# Mutating a nanobody against a minimal CRISPR polymerase domain protein

The starting design is a 115-residue nanobody. Its target is a minimal CRISPR polymerase domain-containing protein from an unclassified Flavobacterium, possibly just one domain of that protein.

Target: MHNIYIRIDCDNVGDKIEFALYNDDPETAQKISDSIKINIKWLIDNMNQISKGKVLLIGSDDILFETNEEFFNIQKLENLRQEFFMKTNITLSIGVGISIIDALTNLNIAKISGKNRIILNRHSL

Starting nanobody: EVQLVESGGGLVQTGDSLRLSCAASGSDSIIRSMAWFRQAPGKQRELVARVYLFGGIKYADFAKVRFTISRDTAKQTVYLQMSSLRPEDTAVYYCAVDAGGILYWGQGTQVTVSS

In silico complex, binder last:
Amino acid sequence: MHNIYIRIDCDNVGDKIEFALYNDDPETAQKISDSIKINIKWLIDNMNQISKGKVLLIGSDDILFETNEEFFNIQKLENLRQEFFMKTNITLSIGVGISIIDALTNLNIAKISGKNRIILNRHSL
Amino acid sequence: EVQLVESGGGLVQTGDSLRLSCAASGSDSIIRSMAWFRQAPGKQRELVARVYLFGGIKYADFAKVRFTISRDTAKQTVYLQMSSLRPEDTAVYYCAVDAGGILYWGQGTQVTVSS
């Protein structure tokens, strides 16, 4: 039975904040930052509920999560990705793998492929 | 919606082997796991073995030594190789597939092991 690693990154947050600052609007930049902090906490709570795992890393707009293959549910993860967008108007790019390196690689593939998606490896016995 | 086609059951003698197969079709959703369950007369349905999306396998204790689950991902087919069969293995064997969070069941195939 495999450990499963899930790397989640909020798309374009830096760009949105920088755009507000270039428009001399630090109040909007702060609101975006505060909203992300709140909704990352929401995301962690929901990840814990759907997968019985643990957070390995918490960033300002990203997380690394570990679970077991028995509890991993791709459909519930996809539902969370969609719900996060409905709450924040910010999309998530997500990489999933049986190692941290695989999850990071798959996140990069998600970003190169246009963001706003889950990339995972599959294999058969 | 998923259609399951099971095959391979039958009447055999103690010590024989059988291979069950179950082909899944019609799903646009990712198949999260494929499994075999069994139900003997008067007993509850019980897990025999399950194979997960990334290739992890879980066996019931009674199955660990004598049974082997495998998956052909290209055919979306799960197999159960049963060896050294005993009369207590007599049951209806069911294929189960978790696709899109919905659990689908096959109609079952009878396995009867005579002494």

Numbering runs sequentially along each chain rather than following an antibody scheme. Every structure and every change in binding described here comes from computation, not from the bench.

The nanobody sits on the target mainly through CDR2. Its Phe54 lies among target Ile4, Glu69, Phe72, Ile98, Leu120 and Asn121, and the backbones of its Phe54, Gly55 and Gly56 all hydrogen-bond to target Glu69. Nearby, its Tyr52 rests on target Met1, Glu69 and Glu70, and its Lys58 forms a salt bridge with that same Glu70. From CDR1, Ile30 touches target Ile74 and Arg122, while Arg32 touches target Asn73.

Each candidate is made from, and compared with, the incumbent, meaning the best design so far. All mutations are in the nanobody.

## Leu53→Met and Phe54→Trp

Two CDR2 neighbors change together. Leu53 leans on target Arg122, while Phe54 fills the largely hydrophobic site around target Ile4, Phe72 and Leu120.

This candidate is predicted to bind worse, and it has no reliable pose from which to read contacts. The larger tryptophan ring may crowd the site, but the methionine could also contribute.

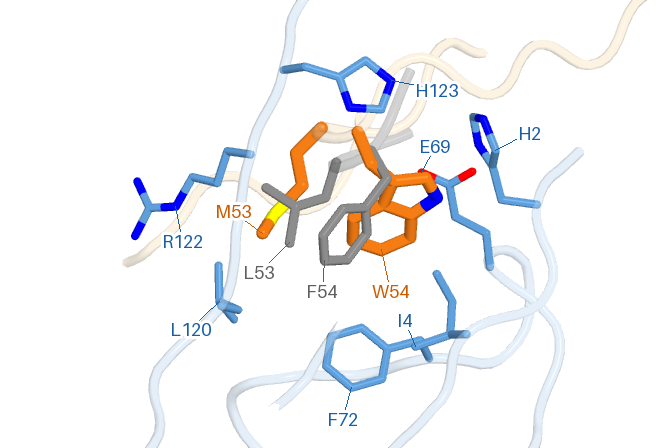
Leu53→Met and Phe54→Trp, overlaid on the earlier pose near target Ile4, Phe72, Leu120 and Arg122, with old side chains gray, new ones orange and target residues blue. Only one of the repeated predictions is pictured each time, with dashes for its possible hydrogen bonds; the text goes by what most predictions agree on, which may be fewer bonds.

## Gly56→Val

Gly56 in CDR2 has no side chain and reaches target Glu69 through a backbone hydrogen bond.

With valine, predicted binding is worse and the nanobody's placement becomes uncertain. A branched, nonpolar group is probably awkward in a tight turn beside a carboxylate, where it takes up space and offers no hydrogen bond.

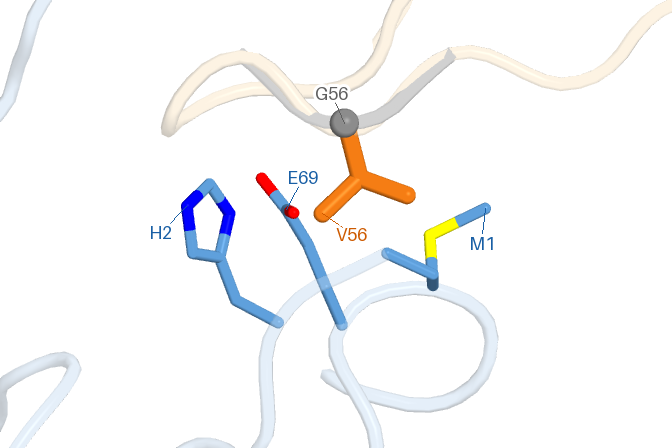
Gly56→Val, overlaid on the earlier pose beside target Met1, His2 and Glu69.

## Gly55→Ala

The preceding glycine, which also makes a backbone hydrogen bond to target Glu69, gains a methyl group.

The result is predicted to bind worse, with no dependable docking arrangement. Glycine can adopt backbone angles that other residues find costly, and the turn may need that freedom here.

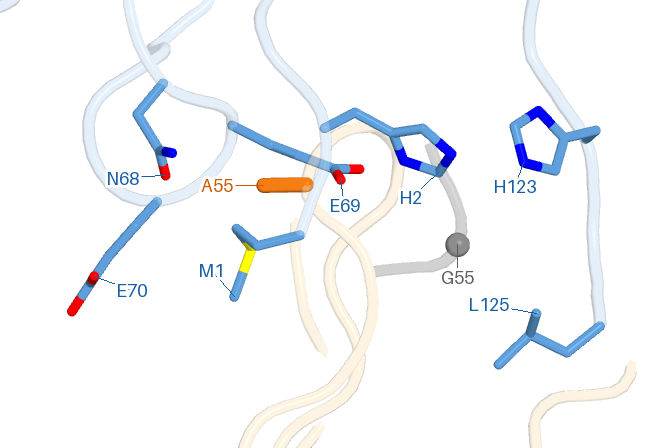
Gly55→Ala, superimposed on the earlier pose near target His2, Glu69 and His123.

## Lys58→Arg

Lys58 in CDR2 pairs with target Glu70, and arginine keeps the positive charge.

Predicted binding is about the same, so the incumbent stays. The preserved charge may explain this, although the pose is too uncertain to show whether the salt bridge survives.

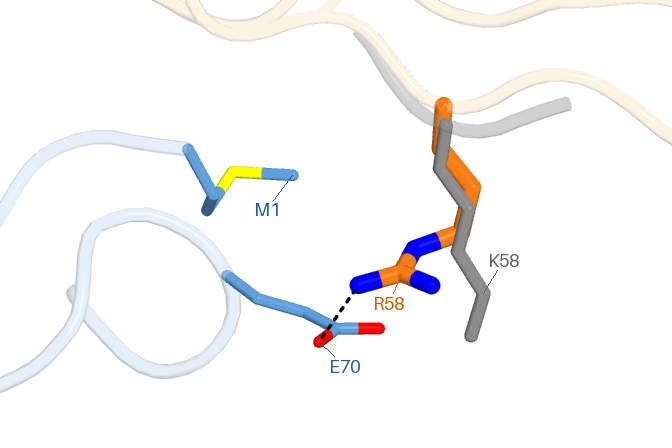
Lys58→Arg, shown with target Met1 and Glu70.

## Tyr52→Asp and Leu53→Met

Tyr52 in CDR2 lies against target Met1, Glu69 and Glu70, and Leu53 touches target Arg122.

Together, these mutations are predicted to bind worse and yield no trustworthy pose. Aspartate removes a broad ring and brings negative charge near two glutamates. That is a plausible cause, but it cannot be separated from the methionine's effect.

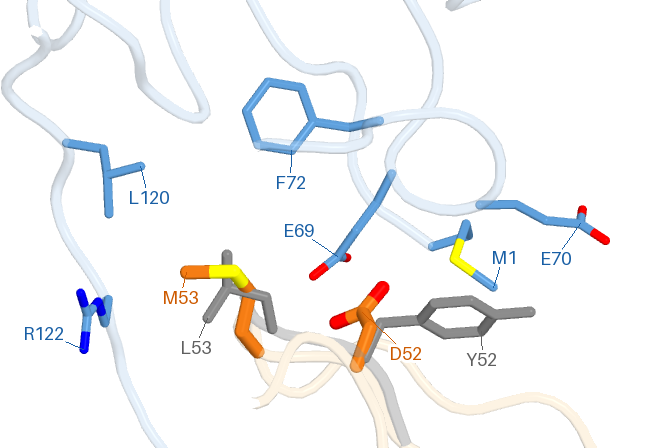
Tyr52→Asp and Leu53→Met, overlaid on the earlier pose near target Met1, Glu69, Glu70 and Arg122.

## Phe54→Gln

Now Phe54 changes alone, exchanging the ring that contacts target Ile4, Phe72, Ile98 and Leu120 for a flexible amide.

The glutamine candidate is predicted to bind worse, and its position is unresolved. Burying an amide costs its hydrogen bonds to water, which these nonpolar neighbors are unlikely to replace.

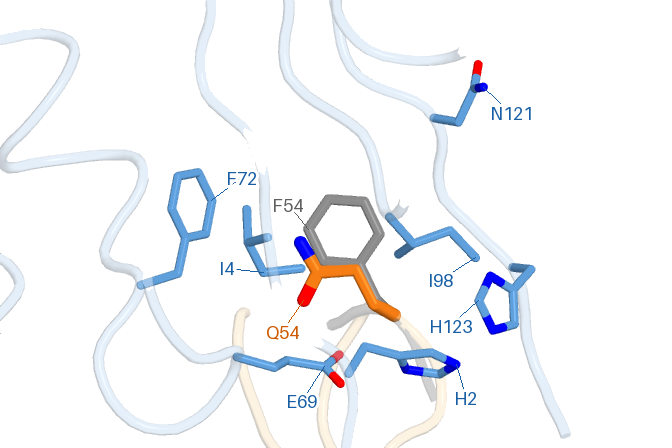
Phe54→Gln, laid onto the earlier pose among target Ile4, Phe72 and Ile98.

## Gly56→Ser and Gly101→Glu

Gly56 contributes its backbone hydrogen bond to target Glu69, whereas Gly101 in CDR3 has no consistent contact.

This pair is predicted to bind better and becomes the incumbent. Ser56 keeps the backbone bond, packs against target Met1 and Glu69, and adds hydrogen bonds to that glutamate and to the backbone of target His2. Glu101 rests on target Gln75 and hydrogen-bonds to target Asn79. The nanobody's backbone bond to target Glu69 is lost at Gly55 and gained at Leu53, and Gly100 gains one to target Asn73.

A small hydroxyl seems to suit the polar spot where valine fared poorly, though this candidate alone cannot apportion the credit.

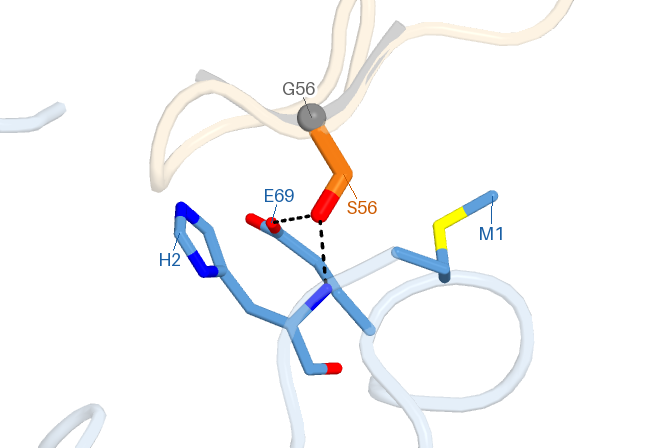
Gly56→Ser, shown with target Met1, His2 and Glu69.

## Gly55→Ser

In the new incumbent, Gly55 only grazes target His2 and Glu69.

Serine here is predicted to bind worse, leaving no settled pose. Since alanine also fared poorly, the difficulty probably lies in having a side chain at all, whether polar or not.

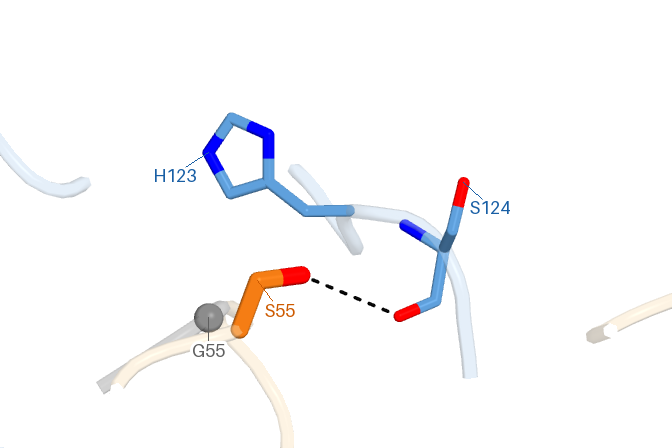
Gly55→Ser, shown with target His123 and Ser124.

## Phe54→Thr

Phe54 now sits among target Ile4, Glu69, Phe72, Val96 and Ile98, with backbone hydrogen bonds to target His2 and Glu69.

Predicted binding is far worse with threonine, and the complex cannot be modelled with confidence. The short, partly polar side chain would probably leave much of the hydrophobic site empty.

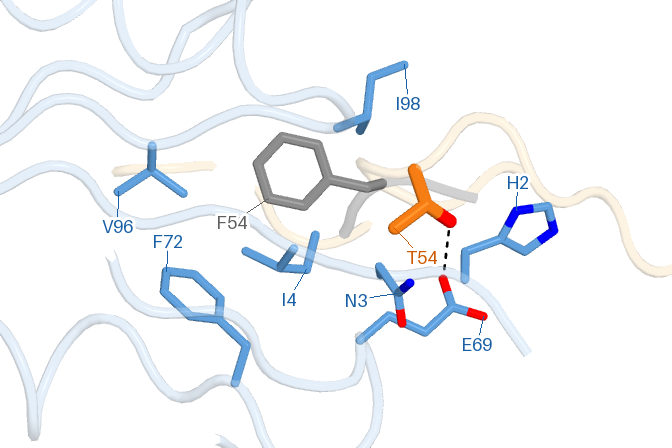
Phe54→Thr, shown among target Ile4, Phe72, Val96 and Ile98.

## Tyr52→His

Tyr52 still covers target Met1, Glu69 and Glu70. Histidine offers a smaller, more polar ring.

The candidate is predicted to bind far worse, without a reliable placement. Aromatic character alone is evidently insufficient, and tyrosine's size and reach may be what this surface needs.

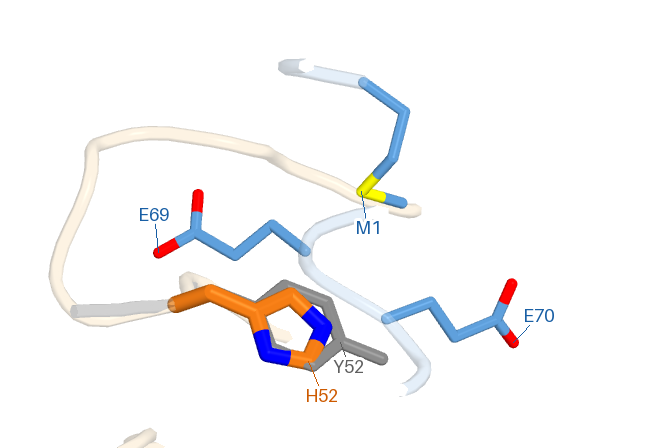
Tyr52→His, overlaid on the earlier pose beside target Met1, Glu69 and Glu70.

## Glu101→Gly

This reversion removes the CDR3 side chain that touches target Gln75 and hydrogen-bonds to target Asn79, while leaving Ser56 in place.

Predicted binding is essentially unchanged, and the incumbent keeps Glu101. Gly101 makes no steady contact, Ile30 loses its packing on target Ile74, and Gly100 loses its bond to target Asn73. These contacts apparently add little, which points to Ser56 as the main source of the earlier gain.

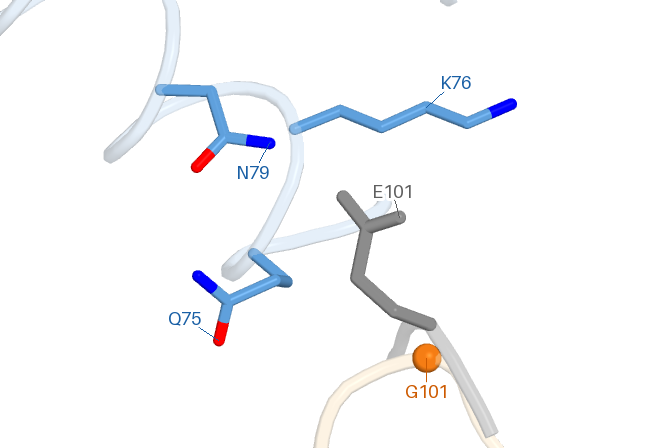
Glu101→Gly, shown with target Gln75, Lys76 and Asn79.

## Gly55→Asn

Gly55, in only light contact with target His2 and Glu69, becomes asparagine, a residue that often substitutes for glycine in turns.

Here it is predicted to bind far worse, and no clear pose emerges. Alongside alanine and serine, this suggests a shortage of room, a need for glycine's backbone freedom, or both.

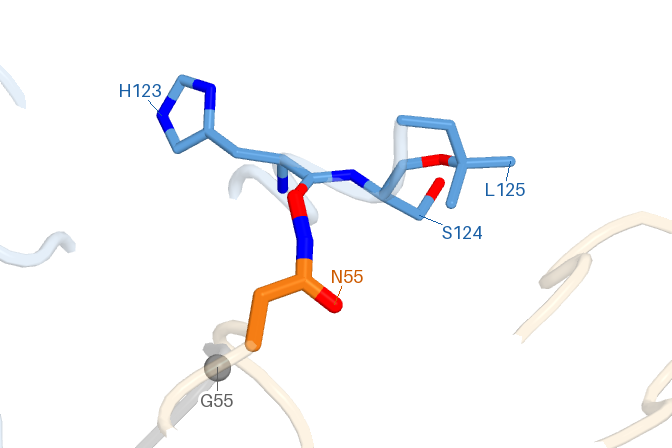
Gly55→Asn, shown near target His123, Ser124 and Leu125.

## Leu53→Trp

In the incumbent, Leu53's steady contact is its backbone hydrogen bond to target Glu69.

Tryptophan is predicted to bind about equally well and is not carried forward. It keeps that bond, packs on target Leu120 and Arg122, and hydrogen-bonds to the backbone of target Asn121. The position seems to have room for bulk, but the added contacts do not explain why there is no gain.

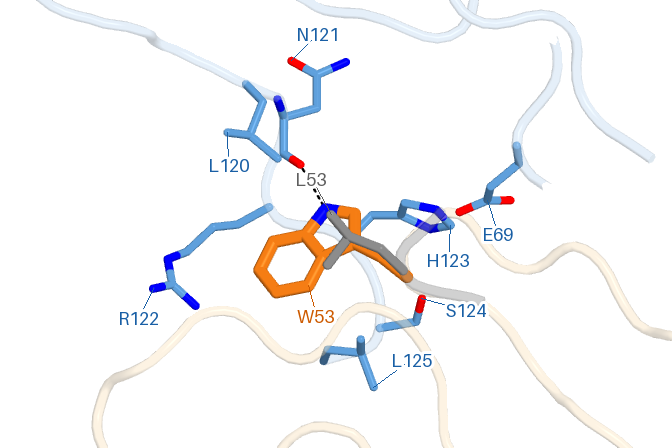
Leu53→Trp, shown with target Glu69, Leu120, Asn121 and Arg122.

## Arg32→Asn

Arg32 in CDR1 lies against target Asn73 and now hydrogen-bonds to the backbones of target Glu70 and Phe72.

The asparagine candidate is predicted to bind far better and takes over as incumbent. Asn32 still touches target Asn73, but its hydrogen bond goes to the backbone of target Ile74. Leu53 now packs on that isoleucine and Glu101 on target Lys76, while Gly100 loses its bond to target Asn73. A short, neutral amide may let the surfaces settle closer together, without the cost of immobilizing a long, charged side chain.

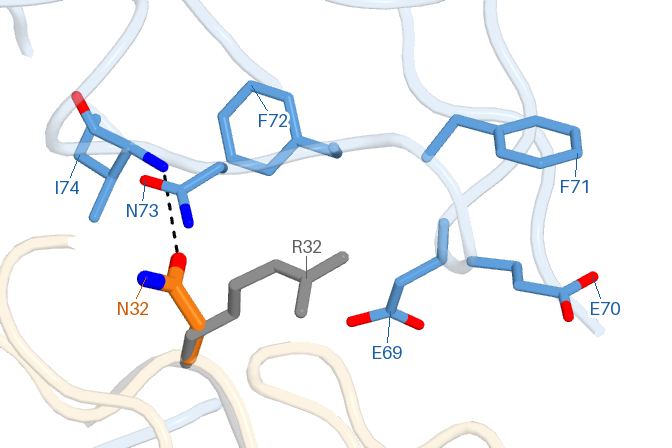
Arg32→Asn, shown with target Glu70, Phe72, Asn73 and Ile74.

## Tyr52→Asn and Ser56→Gly

Both original residues touch target Met1 and Glu69. Tyr52 also reaches target Glu70, and Ser56 hydrogen-bonds to target Glu69 and the His2 backbone.

Changing both gives far worse predicted binding and an uncertain pose. Losing the ring and the serine hydroxyl probably strips support from one shared patch, though their separate costs are unknown.

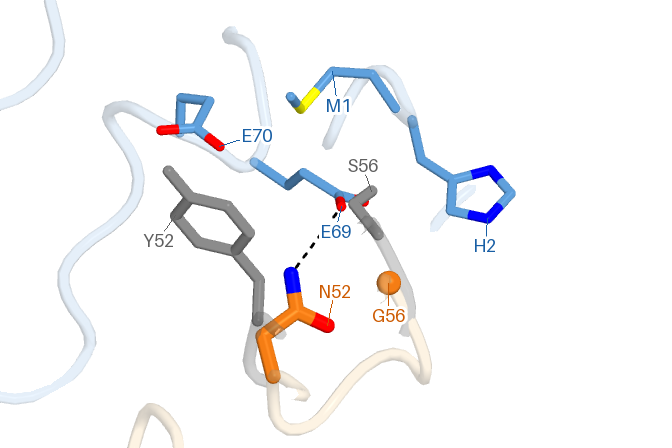
Tyr52→Asn and Ser56→Gly, shown with target Met1, His2, Glu69 and Glu70.

## Leu53→Arg and Phe54→Pro

Leu53 touches target Ile74 and Ser124, and Phe54 occupies the hydrophobic site. Both hydrogen-bond to target Glu69 through their backbones.

This combination is predicted to bind far worse, with no credible docking geometry. Proline removes both the ring and a backbone NH, while arginine brings charge next to an isoleucine. Either could be responsible.

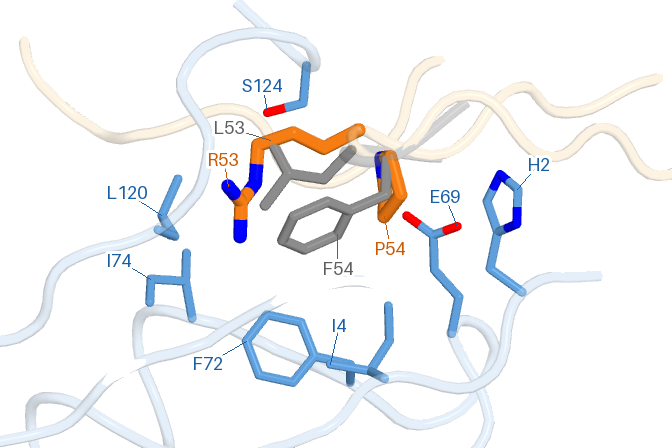
Leu53→Arg and Phe54→Pro, overlaid on the earlier pose near target Ile4, Glu69, Phe72 and Ile74.

## Lys58→Asp

This mutation reverses the charge of the lysine paired with target Glu70.

Aspartate is predicted to bind worse. The salt bridge disappears, and Asp58 merely brushes target Met1. Given that arginine made little difference, positive charge is probably what matters here.

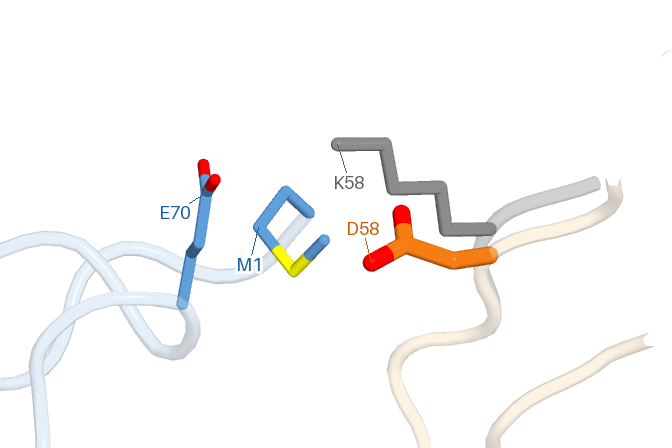
Lys58→Asp, shown with target Met1 and Glu70.

## Leu103→Arg

Leu103 lies in CDR3 and has no steady contact with the target.

With arginine, the nanobody is predicted to bind better, so this candidate becomes the incumbent. Arg103 makes no steady contact either, although Gly100 regains its backbone hydrogen bond to target Asn73. An indirect effect on loop shape or charge is possible, but the contacts do not establish a cause.

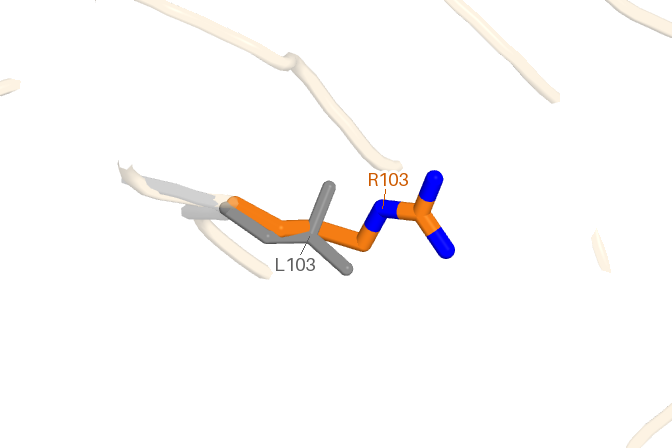
Leu103→Arg, with no target residue near enough to be drawn.

## The resulting design

The best design overall carries Arg32→Asn, Gly56→Ser, Gly101→Glu and Leu103→Arg. It is predicted to bind far better than the starting nanobody, with moderate confidence in the modelled interface.

Final nanobody: EVQLVESGGGLVQTGDSLRLSCAASGSDSIINSMAWFRQAPGKQRELVARVYLFGSIKYADFAKVRFTISRDTAKQTVYLQMSSLRPEDTAVYYCAVDAGEIRYWGQGTQVTVSS

The framework also takes part in this complex: nanobody Arg71 hydrogen-bonds to the backbone of target Ser124, and nanobody Thr73 rests on target Leu125.

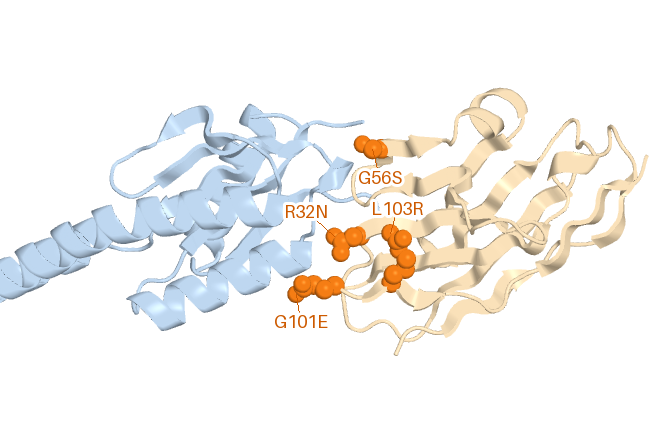
The whole final complex, with the target pale blue, the nanobody pale orange and side chains that differ from the start as orange spheres.

## What this target wants from a binder

The predictions favor an interface built on CDR2. Nanobody Phe54 fills the hydrophobic site lined by target Ile4, Phe72, Val96, Ile98 and Leu120, and Tyr52 covers target Met1, Glu69 and Glu70. The turn does best with glycine at 55 and a small hydroxyl at 56, bonding to target Glu69 and the His2 backbone. Position 58 favors a positive charge facing target Glu70.

Outside CDR2, the predictions favor a short amide at nanobody position 32, reaching the backbone of target Ile74, and arginine at 103 for reasons that remain unclear. Position 53 accepts leucine or tryptophan, and 101 accepts glutamate or glycine.

They argue against smaller, more polar replacements for nanobody Tyr52 or Phe54, added side chains at 55, a branched nonpolar residue at 56 and negative charge at 58.